Engineer: A methionine sits amid a run of valines on a helix of our target, a response regulator receiver domain protein from Acetobacteraceae. The binder is a nanobody, numbered sequentially along its chain rather than by an antibody scheme.

The target sequence is MVAHLPDDDTQPTILVVEDETVVRMVTVAMLEDMGFRAEEAANANAAIACLNPARGRPRAVLLDINVPGAQGRDMVSEIRAVWPDLPVVIASGADPEELRLRFRGRQQIDILPKPYANAELRDALGRLGL

The starting nanobody is QVQLQESGGGLVQAGGSLRLSCAASGSLSGFDIVGWYRQAPGKQRELVAVIYRTKKKYADSVKGRFTISRDNAKNTVYLQMDSLRPEDTAVYYCNAFKVPSIEDQYWGQGTQVTVSS

The two are predicted to dock like this:
């Protein structure tokens, strides 16, 4: 009898979209320390490929909006065309106030200025319910 | 200002081993990430190995052959390179920085590794 087996979905997955290998590696390590699994994408097209419904829904996306292939694209809308209402943390070195204006009115978006540390990443995810 | 100095490079036959050292003039424990890159003639610099806390990551081309370690007490990072191949020939650079800022990173001058067939 297996009626008491726990649900295997205990470690939610975050998709990390970041082109710099070392920054991406550290970010993944931070997320793993917090109890998440991480999927990695180094460019815009890879990020969209990772969102394929056959691969399962990530719990959120940590998105550097300046990755290769993202210029001139609305990556949040592309992500949400696949997974409506998927939470997104925008990681950027751009002016936080400019970014807040750019994403004003969009639900489940948080702005995470670069450079960030463990605590700032944890807080951003927490504000999105993670 | 922290300075990084590589040593241990040289000429070695294929199948041989080398151990690279990277000595820091200041405290290495103040850096979150330390690692090794390499640049072969006519190619872009590529990541070889990196250590962050106890976590290590390697380029696919060197997995199982190279081992990175750090000794904060000695302010030194090591790269043990075993089963060397001619395609490992490159200048090897030590790198250190405090995450998540890439602007506070430091590089050594490089040490040549030449693997003869």

Analyst: That methionine is the target's M25, near V22, V23, V26 and A29, with acidic E32 and D33 farther along the helix. The starting nanobody has no reliably predicted placement on the target. All structures and binding effects here are computed estimates that await experimental confirmation.

Engineer: The first round is P100→L, in the nanobody's CDR3. What happens?

Analyst: The mutation is predicted to be neutral. Neither version docks convincingly, so there are no contacts to compare, and P100 stays.

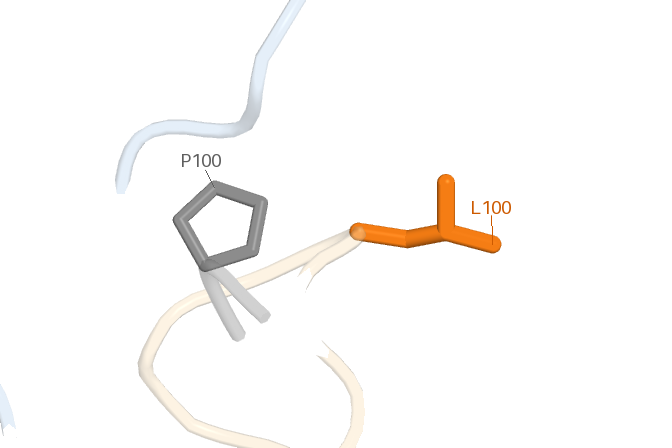
P100→L, with no target residue near enough to draw; close-ups show old side chains in gray, new ones in orange and target residues in blue. In every panel, a dashed line is a polar contact in that particular model; a bond that most other predictions lack is treated as absent in the text.

Engineer: What about F97→Q + I102→L, both in CDR3?

Analyst: The pair is predicted to be beneficial and becomes the working design. A plausible pose emerges, with Q97 grazing the target's V22 and L102 grazing its V23. Those contacts are faint, and neither mutation can be credited alone.

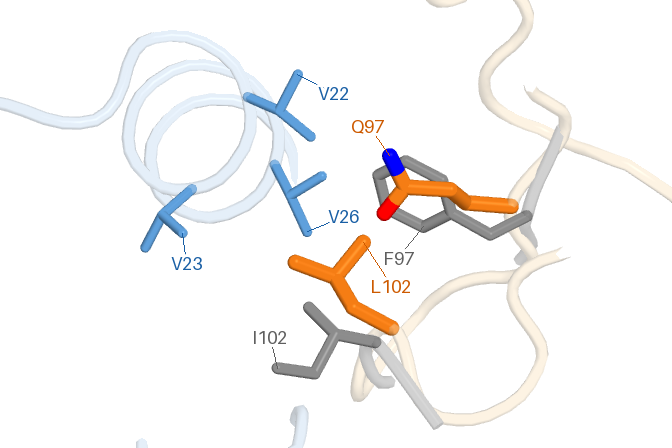
F97→Q + I102→L, with target residues V22, V23 and V26.

Engineer: And Q97→W on that design?

Analyst: No real change in binding is predicted. Tryptophan lies against the target's V22, which glutamine only brushes, but the fuller contact brings no evident gain. Q97 remains.

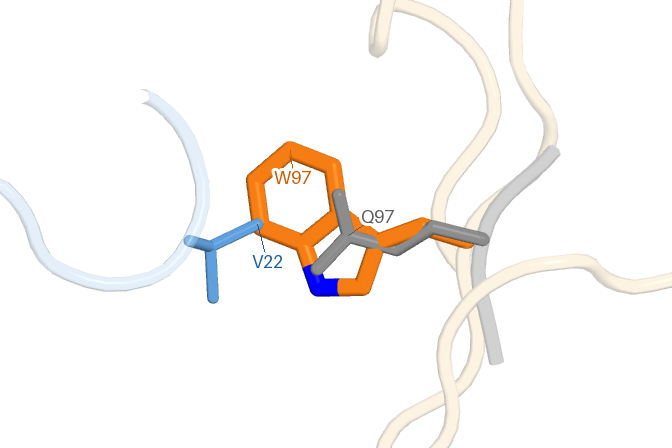
Q97→W, with target residue V22.

Engineer: How does I33→F, in CDR1, fare?

Analyst: It is predicted to destabilize the complex severely. Isoleucine rests on the target's V22 and V26, whereas phenylalanine leaves the nanobody without a dependable pose. The ring probably needs more room than this spot offers, and the mutation is dropped.

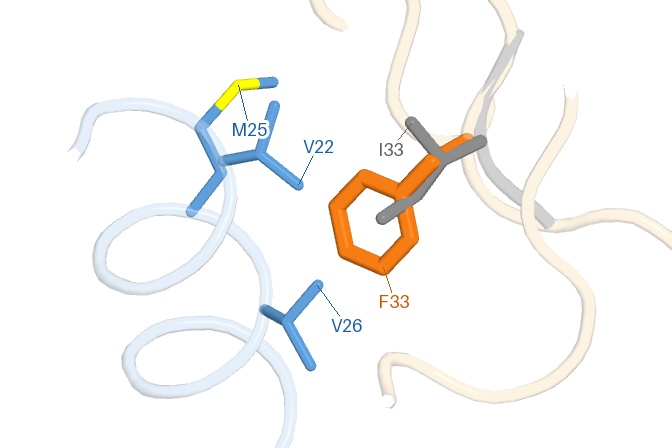
I33→F, with target residues V22, M25 and V26.

Engineer: What does I33→V do?

Analyst: This variant is predicted to bind far better and is the new working design. Valine keeps the contact with the target's V22 and gives up V26, while the nanobody's K55 settles against M25 and A29. Removing one carbon may let the neighboring CDR2 sit closer to the helix.

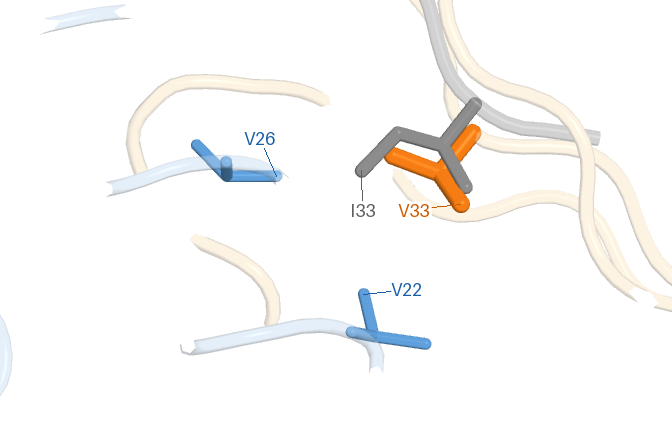
I33→V, with target residues V22 and V26.

Engineer: Next comes K55→P + P100→K, in CDR2 and CDR3.

Analyst: Together they are predicted to be strongly deleterious, so neither is kept. K55 lays its hydrocarbon stem on the target's M25 and A29 and forms a salt bridge with E32, while P100 touches A117. With both replaced, no trustworthy pose remains. Lost charge pairing or altered loop shapes could be responsible, but the two mutations cannot be separated.

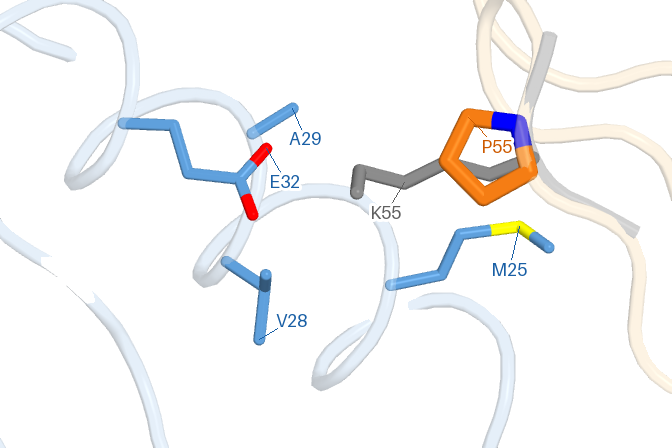
K55→P, with target residues M25, V28, A29 and E32.

Engineer: Back in CDR1, what about V33→Y?

Analyst: Much worse binding is predicted, and V33 stays. Valine fits against the target's V22, but the tyrosine variant cannot be placed with confidence. Together with phenylalanine, this suggests a space too tight for an aromatic ring.

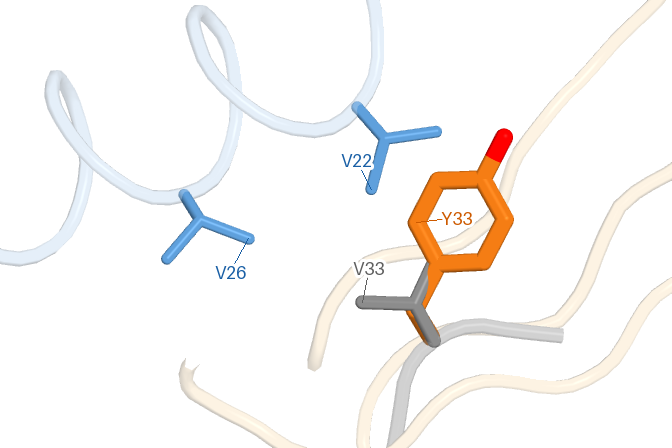
V33→Y, with target residues V22 and V26.

Engineer: How about K55→H + Q97→W?

Analyst: The combination is predicted to destabilize the complex greatly and is set aside. Histidine, shorter than lysine and mostly uncharged, only skims the target's A29 and E32, losing the salt bridge and the M25 contact. W97 leans on V22, while the nanobody's L102 comes off it. Either mutation could contribute.

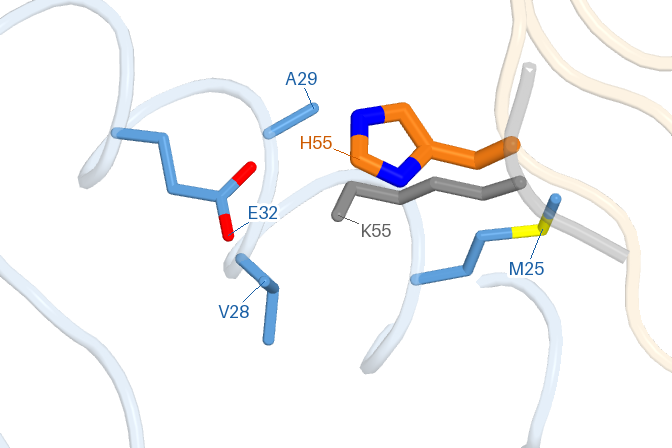
K55→H, with target residues M25, V28, A29 and E32.

Engineer: What is the result of Y52→W, in CDR2?

Analyst: The predicted effect is strongly deleterious, so Y52 is retained. Tyrosine covers the target's M25, V26 and A29; tryptophan keeps V26 and A29 but trades M25 for M30. The nanobody's K55 also loses M25, K57 loses T21, and V99 loses V26. The larger ring appears to shift the binder and loosen its neighbors.

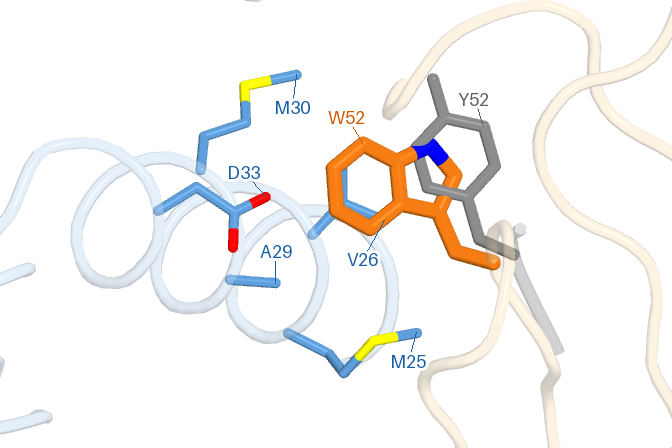
Y52→W, with target residues M25, V26, A29, M30 and D33.

Engineer: And Q97→W alone, now that the working design has V33?

Analyst: This time it is predicted to bind worse, and Q97 stays. Tryptophan again makes fuller contact with the target's V22, and the nanobody's E103 reaches P115, but L102 loses V22 and K55 loses A29. The ring may compete with L102 in this setting. The decline is smaller than with K55→H included, which suggests histidine adds a cost of its own there.

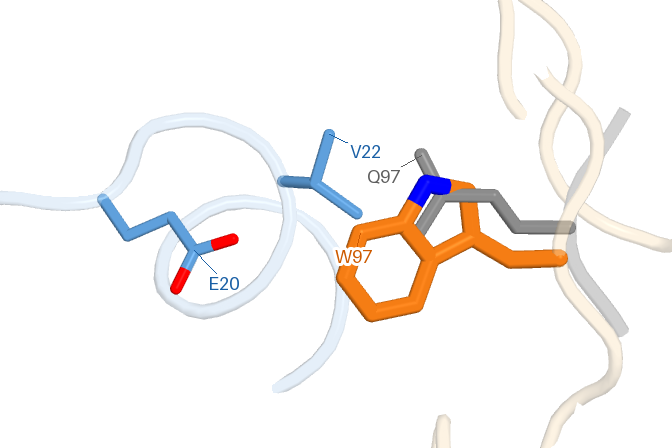
Q97→W, with target residues E20 and V22.

Engineer: What happens with Y52→I?

Analyst: A large destabilization is predicted, and the mutation is discarded. Tyrosine's spread across the target's M25, V26 and A29 gives way to an unresolved pose. Since both isoleucine and tryptophan fare poorly, this position seems to depend on tyrosine's size and shape beyond simple hydrophobicity.

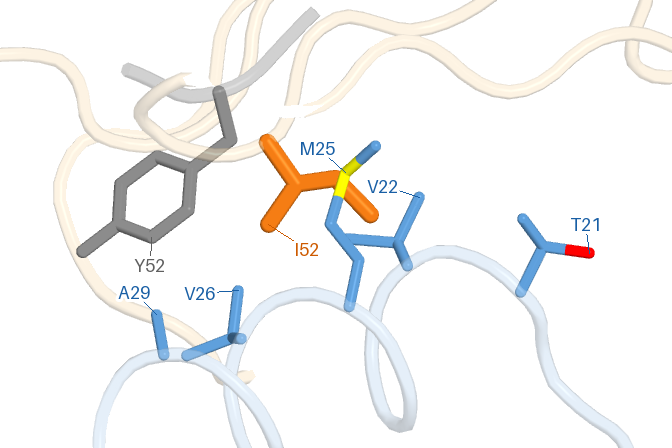
Y52→I, with target residues T21, V22, M25, V26 and A29.

Engineer: Nearby in CDR2, how does T54→D do?

Analyst: It is predicted to be neutral. Neither threonine nor aspartate holds a lasting contact with the target, which probably explains why the added charge matters little. The working design keeps T54.

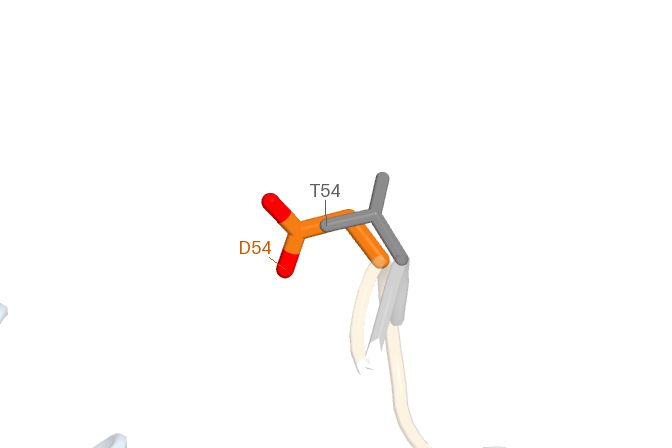
T54→D, with no target residue near enough to draw.

Engineer: What about L102→Q, in CDR3?

Analyst: Binding is predicted to be worse, so L102 stays. Leucine nestles against the target's V22 and V23, while glutamine merely brushes E20 and V23. The nanobody's K55 also slips off M25 and A29. A polar amide is likely a poor partner for these valines.

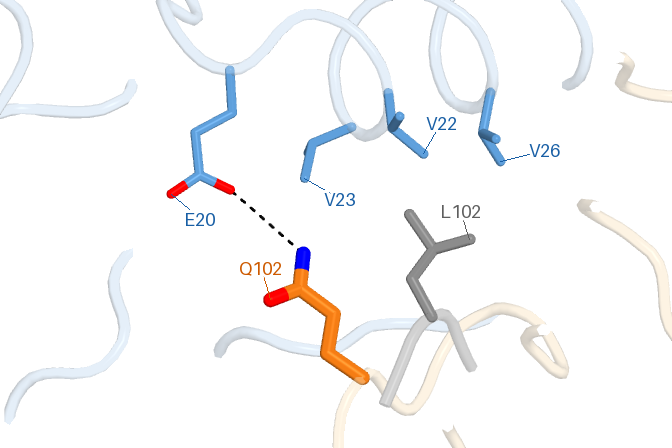
L102→Q, with target residues E20, V22, V23 and V26.

Engineer: And V99→A, in the same loop?

Analyst: That mutation is predicted to stabilize the complex and joins the working design. Alanine still meets the target's V26, as valine does, while the nanobody's P100 gains M30 and E103 gains P115. The smaller side chain may allow CDR3 to lie closer to the surface.

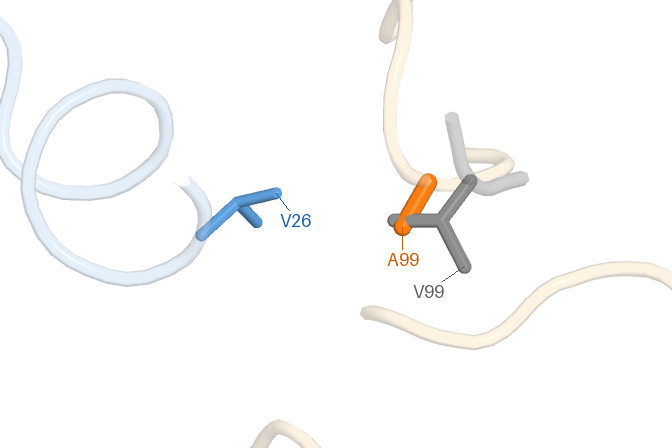
V99→A, with target residue V26.

Engineer: How does V50→I, in CDR2, turn out?

Analyst: It is predicted to be deleterious, and V50 remains. Valine touches the target's M25, and isoleucine reaches T21 and V22 as well. Crowding is possible, but the contacts alone do not explain the decline.

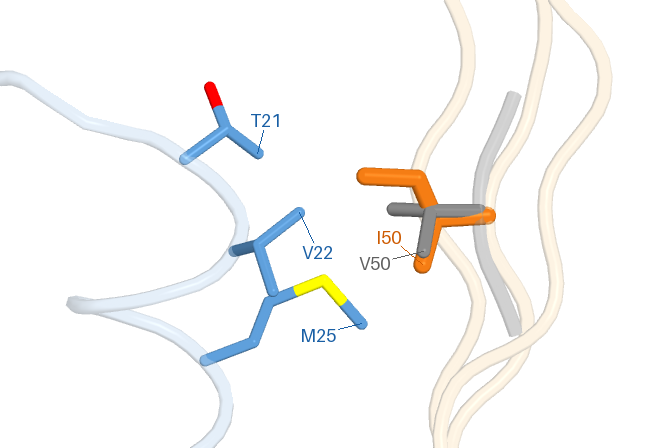
V50→I, with target residues T21, V22 and M25.

Engineer: What does S101→G do in CDR3?

Analyst: The variant is predicted to bind far worse and is not kept. Serine lightly touches the target's P115 and Y116, whereas glycine makes no persistent contact. The nanobody's L102 also loses V26, and E103 loses P115. Glycine's flexibility may unsettle a loop shape that those neighbors need.

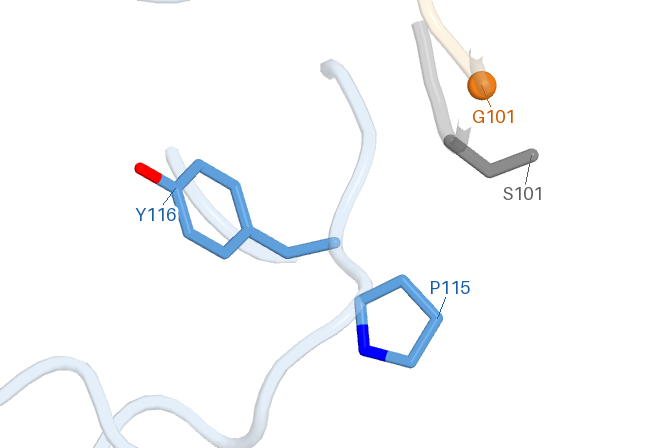
S101→G, with target residues P115 and Y116.

Engineer: Which design comes out best overall?

Analyst: The one carrying I33→V + F97→Q + V99→A + I102→L. It is predicted to bind far better than the start, though confidence in its modelled interface is only moderate.

Its sequence is QVQLQESGGGLVQAGGSLRLSCAASGSLSGFDVVGWYRQAPGKQRELVAVIYRTKKKYADSVKGRFTISRDNAKNTVYLQMDSLRPEDTAVYYCNAQKAPSLEDQYWGQGTQVTVSS

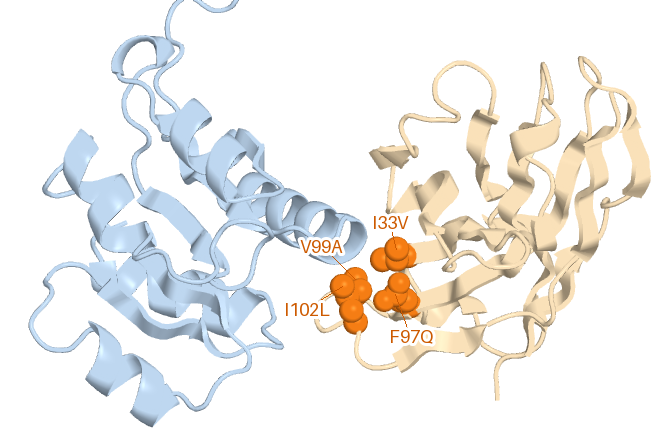
The final complex, with the target in pale blue, the nanobody in pale orange and side chains that differ from the start as orange spheres.

Engineer: So what does this target want from a binder?

Analyst: The predictions favor a close, nonpolar fit along the helix. The nanobody's Y52 spans the target's M25, V26 and A29, and tyrosine is preferred there over both alternatives tried. Small side chains suit the surrounding positions: V33 against the target's V22, V50 against M25, and A99 against V26. Leucine at 102 covers V22, V23 and V26, while S101 seems to support the loop that brings P100 to the target's M30 and A117, and E103 to P115.

At the rim, the model pairs positive side chains with the target's acids: R53 with D33, K55 with E32, and K57 with E40, although K57 also lies near the like-charged R24. K57 and the framework's L47 both touch the target's T21. Of these rim residues only K55 is varied, and never alone, so their individual value is less certain.

The predictions argue against aromatic rings at binder position 33, extra bulk at 50, tryptophan or isoleucine at 52, tryptophan at 97, glycine at 101 and a polar amide at 102. On this surface, they favor side chains that leave room for their neighbors to reach the target.